Engineer: The target is UniProt Q56419: MEGRTLEEVQEEVFKRHGVLVPKKELEDLAKALEEAGLLLTEKVEARLKEEEEKLKRERPMRLAGLSYPEGEREARAFLEAFRASYPGEGEEARVLLMPHLEPSRVPEVYGAALAALEKTPPPERIYLVGVAHRPLKEKAAALPVPFQTPFGPALPDLPALQALDALLPFELFNTPLAFREEHSLELPLFFLKGRFPEARVLPLLVARRSPELGEALKVVLRDFPGLLVLAVDLSHVGPRFGDTPLTRTLAEEARRRDLGFLERLAEGEPEAALAFLGANPTRIDGVEVVASLLPLLRERKGKVLAHRLDLEAPTLSAVGAGTLVL

The starting minibinder is: SMEEKIRELAEKLAKLAQELAELAAQGEDPEELEKKMEEFIRVLLELYELTKEMNNPEAEYWLEMTVELVWEFLDAFREGNVEDAVELLMYIAEAARYLAEALS

Computed backbone of the complex, before any changes:
Amino acid sequence: MEGRTLEEVQEEVFKRHGVLVPKKELEDLAKALEEAGLLLTEKVEARLKEEEEKLKRERPMRLAGLSYPEGEREARAFLEAFRASYPGEGEEARVLLMPHLEPSRVPEVYGAALAALEKTPPPERIYLVGVAHRPLKEKAAALPVPFQTPFGPALPDLPALQALDALLPFELFNTPLAFREEHSLELPLFFLKGRFPEARVLPLLVARRSPELGEALKVVLRDFPGLLVLAVDLSHVGPRFGDTPLTRTLAEEARRRDLGFLERLAEGEPEAALAFLGANPTRIDGVEVVASLLPLLRERKGKVLAHRLDLEAPTLSAVGAGTLVL
Amino acid sequence: SMEEKIRELAEKLAKLAQELAELAAQGEDPEELEKKMEEFIRVLLELYELTKEMNNPEAEYWLEMTVELVWEFLDAFREGNVEDAVELLMYIAEAARYLAEALS
């Protein structure tokens, strides 16, 4: 980039990464924000307050009709189609790692999760641990309300959630708005609720590594046994994620890194899985969840059922997704 | 050091995002708003180029969140959804502050 003007550098980075806005679009945005002014901010604040109050009672579907069908009958057919996209058999899971990427992009990876659930006795409750895509006030959070699905509401396990909250050095029920649009819970929950309609749920988000969460969950799981689900995606590569455009070599490296991580988890060695990522420094979505839950993953052996690196041609980027049973 | 430079840029980005949201809320100074938008994008560009070799998983998480939120912000603007754009600026400021904390 030596010897170029700032405008030339901006334009080249935009073309390469697809992330930057030309100067004219910045000017248009500034004018639009100016026209919105003080009244818009009060309107946004009022909307957020209203939505927060609703979220203290229930979490409505946000992706129905977009990522999965709205109607129950169509939703059941959707599940069957996803199961059929994975021709293999599952294995019983005490811990299930599954993606939260758009289901239509990795159908066989979700199908593998369904295959595992077929082999899993119906649990009384599901500890669903996703990745926060909005800032949390604390390292982790939960929302102790029904989550709506096409199969009916997924009811919270209030006693288990309260026990978990009591063991943490911070208030667990801390950021309701972070759950408003959180697809890392909603997308896996659709599959889980469809397969286990009677299970209660502990909907959990991790923003930052919380060893306290893992220790507390180990205690809670003894008194409130259930299925632990890590709803995480894997490698994030390409310009959309601050990286160079995806090449065939970079894709192969990302696939190897994803599988190396999953295989070390499958060997019951979560610290080794994290150390492997430190030696291979590319973004993996699930790092904070795994780092928080080490006590629940140690010495638990299992199997990788599926993996795909999903290519996003317009951005020259990719996201890895996998299904692991432990 | 590289991590110190990245931390300083992340703190500056968080401050710029917060100031942009405040200026938009006030609606009183369109020239200052435009200047802050330009500076915000410039700082983001510089941060983006420097982070390619960062070996800090927590900081990488918050950088990825910041970048994704900026994508959502730009999409909201392009769709004419200015209310969502203002909300997203608030989230960007929070994510950038967490990025700076991860590098402290």

Analyst: All structures and binding outcomes here are computed predictions, not measurements.

Engineer: Does the binder tolerate L44->V, V67->I, R97->E and Y98->M without losing affinity?

Analyst: Yes, predicted affinity even improves greatly, making this mutant the template for further changes. Binder position 98 stops packing against target P135, and none of the new side chains makes a steady contact. Elsewhere, binder E38, Y48 and M65 gain packing against target L6, V13 and P135, respectively. No single change can take the credit.

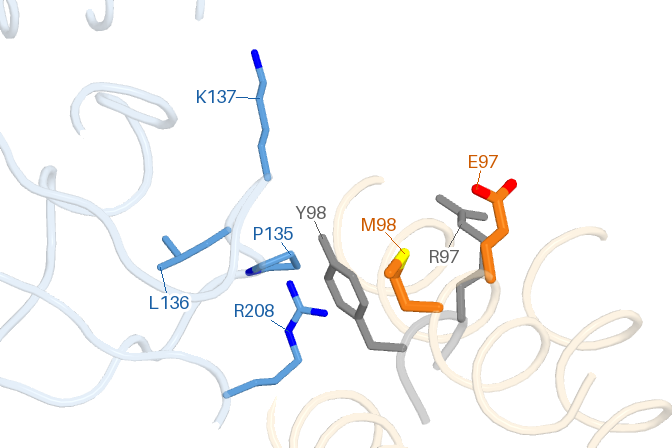
Y98->M and R97->E near target P135 and R208, with old side chains gray, new ones orange and target residues blue. Each close-up shows one of several predicted models, with close polar atoms joined by dashes; some don't hold up in repeat predictions, and the text doesn't count them.

Engineer: Is the M54->E, L88->E, M98->F mutant worse at binding than the template?

Analyst: Yes, it is predicted to be worse. Binder E88 forms a salt bridge with target R134, F98 rests against target P135, and E54 grazes target A279. However, the binder shifts and loses packing against target E34, which may outweigh those gains.

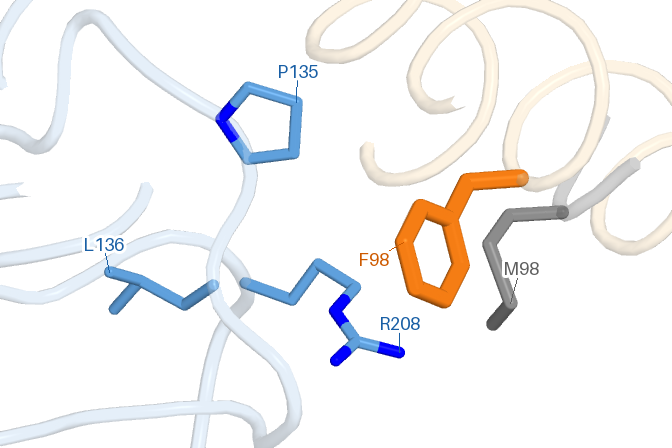
M98->F near target P135, L136 and R208.

Engineer: How would you describe the impact of M65->G with E68->Q?

Analyst: Strongly negative, by prediction. In the template, M65 lies against target H133, R134 and P135, while E68 pairs with target R283. The mutant cannot be placed reliably. Glycine removes the packing side chain and may loosen the helix, while glutamine removes the charge, so either could be responsible.

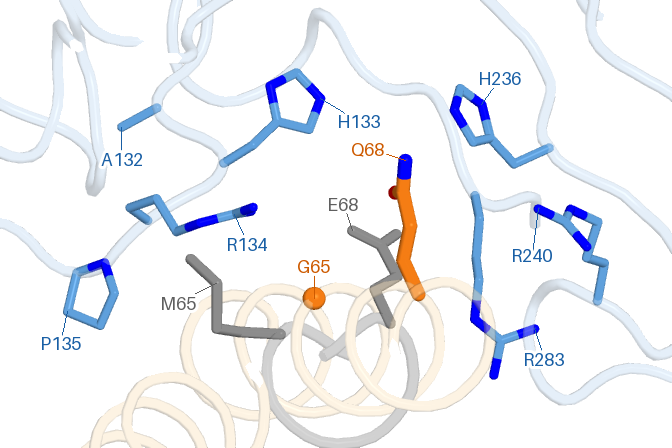
M65->G and E68->Q near target H133, R134, P135 and R283.

Engineer: Is M98->R tolerated without loss of affinity?

Analyst: Yes, predicted affinity is about unchanged, so the template stays. In a shifted pose, arginine hydrogen-bonds to the backbone of target L136, where methionine had no lasting contact. It also approaches the target's positive R208, possibly cancelling the benefit.

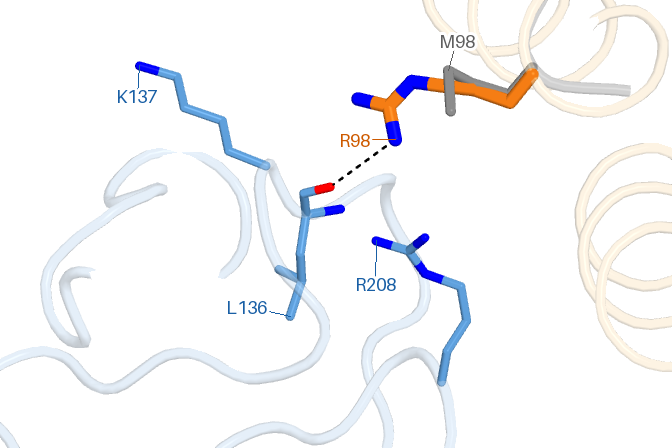
M98->R near target L136, K137 and R208.

Engineer: Does pairing E64->Q with M98->R make binding worse?

Analyst: No, modelled binding is better, and this becomes the template. Binder R98 again bonds to target L136. Position 64, in helix 3, gives up its salt bridge with target R283 and only brushes target F241. Since M98->R alone is neutral, E64->Q appears to make the difference, at least alongside R98, though the contacts don't explain why.

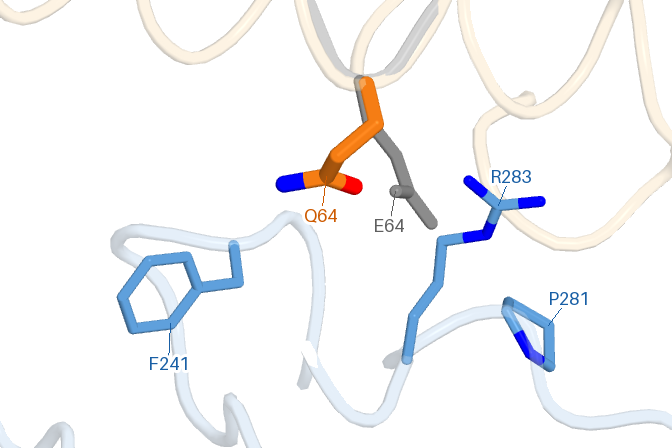
E64->Q near target F241, P281 and R283.

Engineer: What impact does E34->K have?

Analyst: Negligible, the predictions suggest, and it is not kept. This helix 2 change turns repulsion from target E27 into a salt bridge. Meanwhile, binder M37 loses its packing against target L29 and A30, perhaps offsetting the better charge match.

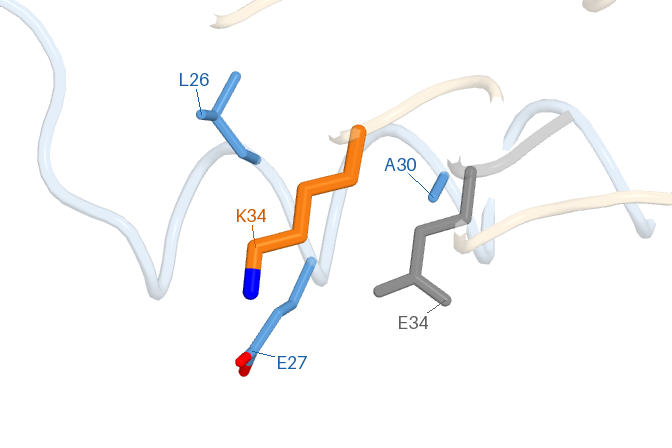
E34->K near target L26, E27 and A30.

Engineer: Are K52->W and F77->V tolerated?

Analyst: No, predicted affinity falls sharply. The template's loop residue K52 pairs with target D243, and its F77 covers target D28, L29 and A32. The mutant has no dependable pose. Losing the charge, shrinking the aromatic side chain, or both may be the cause.

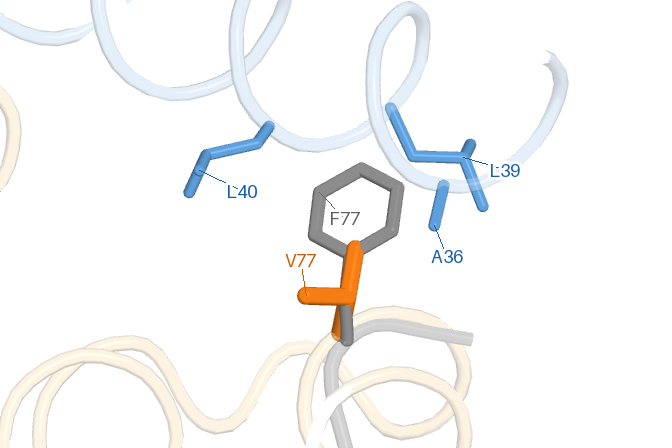
F77->V near target A36, L39 and L40, with the old binder laid onto the new pose.

Engineer: Is the A25->G, T51->D, M54->K mutant a worse binder?

Analyst: Yes, it is expected to be worse. All three sit in binder loops. G25 gains a backbone hydrogen bond with target L38, but D51 loses threonine's bond to the backbone of target G242. Position 54 has no stable contact before or after. The lost bond may matter, but the changes aren't separated.

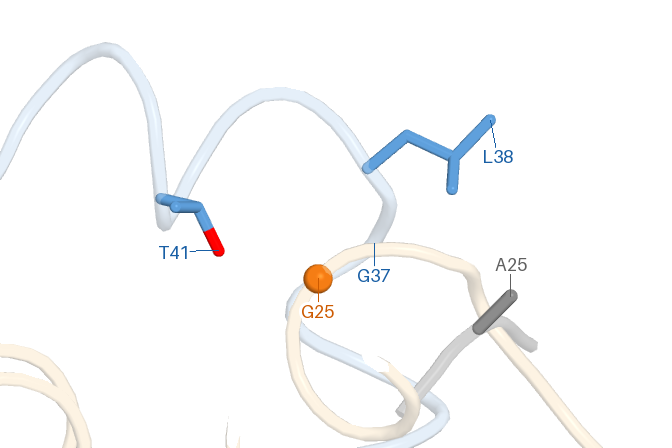
A25->G near target G37, L38 and T41, with the old binder overlaid on the new pose.

Engineer: How do M37->L, K52->R and S104->D affect binding?

Analyst: Negligibly, as modelled, so the template stands. Binder L37 still packs against target L29 and A30, trading L33 for L26. Binder R52 keeps the bridge to target D243 and adds a bond to G242's backbone, while the binder's last residue stays uninvolved. The two conservative swaps seem to preserve their roles.

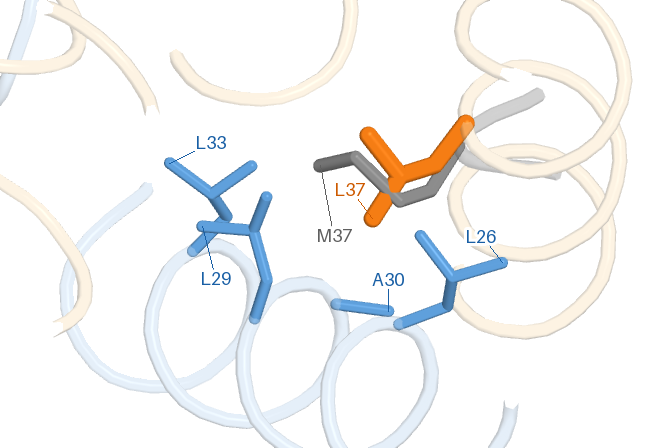
M37->L near target L26, L29, A30 and L33.

Engineer: Can the binder take A25->G, E28->S and Y61->H without losing affinity?

Analyst: Yes, computed affinity even improves, giving a new template. Binder G25 makes a backbone hydrogen bond with target L33, and S28 lightly touches target E34. In helix 3, H61 retains tyrosine's packing against target A207 and R208 and adds a hydrogen bond to A207's backbone. Either new bond could contribute.

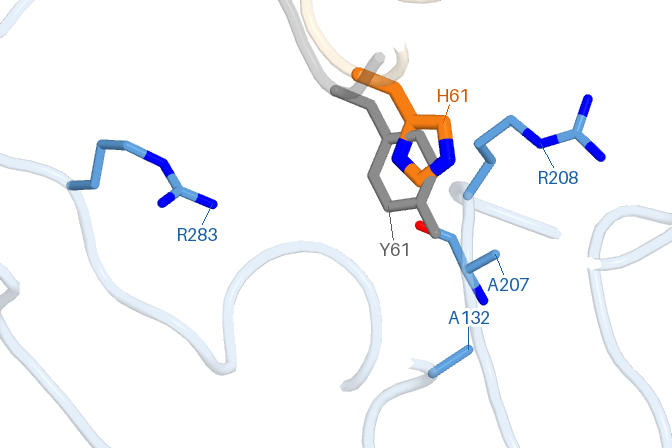
Y61->H near target A132, A207 and R208.

Engineer: Is M37->L with L74->M worse than that template?

Analyst: Yes, predicted binding is weaker. Binder position 37 keeps target L26 and L29 as partners, and M74 packs against target V21, which leucine only grazed. Yet binder A21 and G25 lose their backbone hydrogen bonds to target T41 and L33, possibly the greater cost.

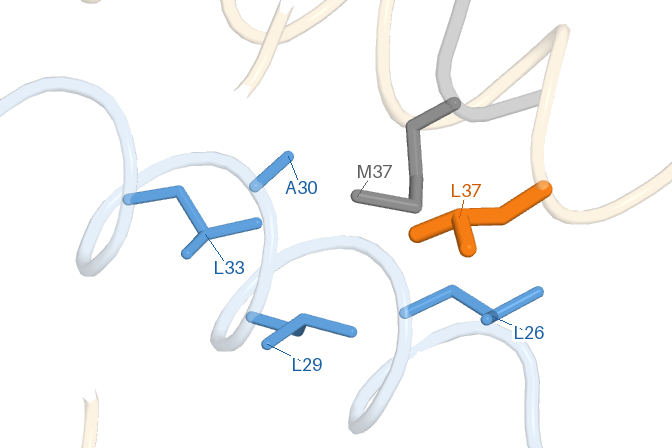
M37->L beside target L26, L29, A30 and L33.

Engineer: What is the impact of M54->K alone?

Analyst: Most likely negative, going by the prediction. Neither side chain holds on to the target, so the effect looks indirect. The pose shifts, binder A21 loses its bond to target T41, and binder G25 switches from target L33 to L38.

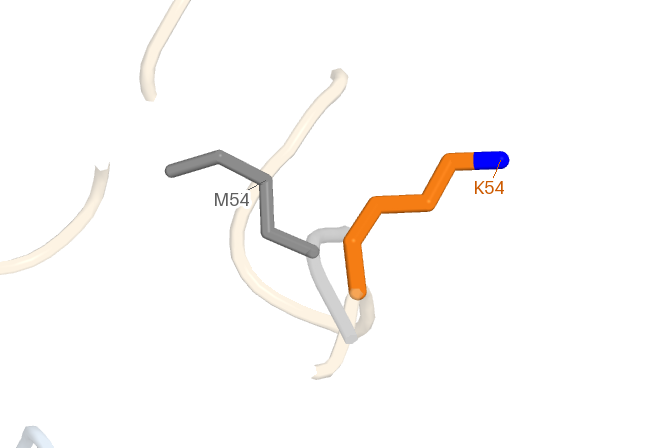
M54->K, with the old binder laid onto the new pose and no target residue close enough to draw.

Engineer: Is Q26->D tolerated?

Analyst: Yes, with expected affinity about unchanged, and it is not carried forward. This loop position merely skims the target, at L39 before and L38 after. Elsewhere, a salt bridge to target R47 appears and one to K23 disappears, so the differences may balance.

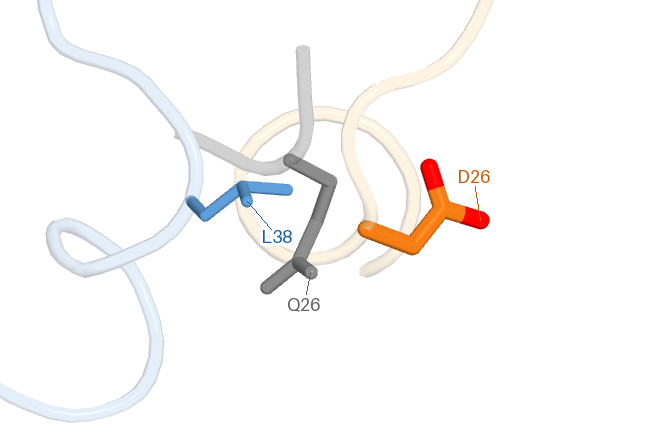
Q26->D near target L38, with the old binder overlaid on the new pose.

Engineer: Is the E60->D, H61->Y mutant worse than the template?

Analyst: Yes, it is modelled as worse. Binder D60 gains contact with target T282, but tyrosine loses histidine's bond to target A207 while keeping the packing. The pose shifts, and the bond from binder G25 to target L33 goes too. This fits a preference for histidine at 61, though no mutant isolates it.

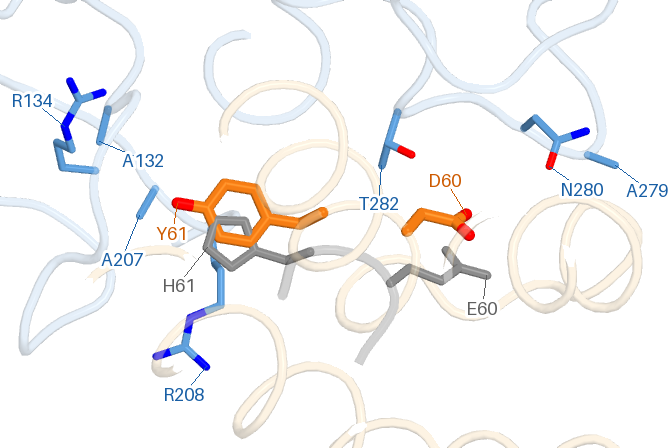
H61->Y and E60->D near target A207, R208 and T282.

Engineer: Which design is best overall?

Analyst: The current template, predicted to bind far better than the start. It carries A25->G, E28->S, L44->V, Y61->H, E64->Q, V67->I, R97->E and Y98->R: SMEEKIRELAEKLAKLAQELAELAGQGSDPEELEKKMEEFIRVVLELYELTKEMNNPEAEHWLQMTIELVWEFLDAFREGNVEDAVELLMYIAEAAERLAEALS

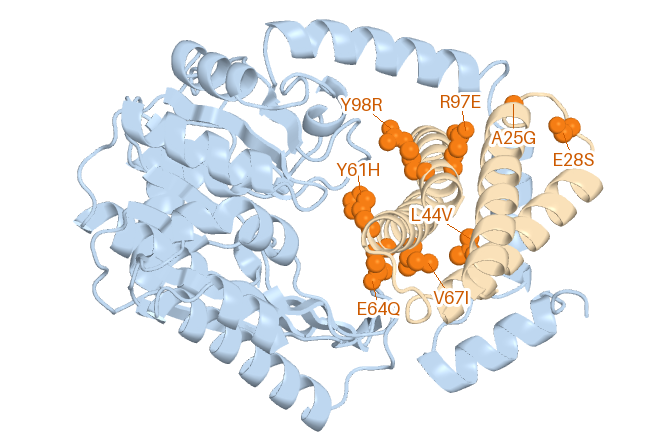
The final complex, with the target pale blue, the binder pale orange and side chains that differ from the start as orange spheres.

Engineer: What does this target want from a binder?

Analyst: The predictions favor hydrophobic side chains at binder positions 33, 37, 41 and 77, against the target helix bearing L26, L29 and L33. They also favor bulky ones at 62, 65 and 91, around target R134 and P135. Acidic binder residues 68, 72, 75 and 87 meet target arginines, while a positive residue at 52 appears to suit target D243. Glutamine is preferred to glutamate at binder position 64 alongside R98, and histidine probably suits 61.

They argue against lysine at binder position 54, and against the paired changes that strip packing and charge from 65 and 68, or from 77 and 52. An added salt bridge does not ensure better predicted binding, so each new contact needs weighing against the packing and backbone hydrogen bonds lost elsewhere.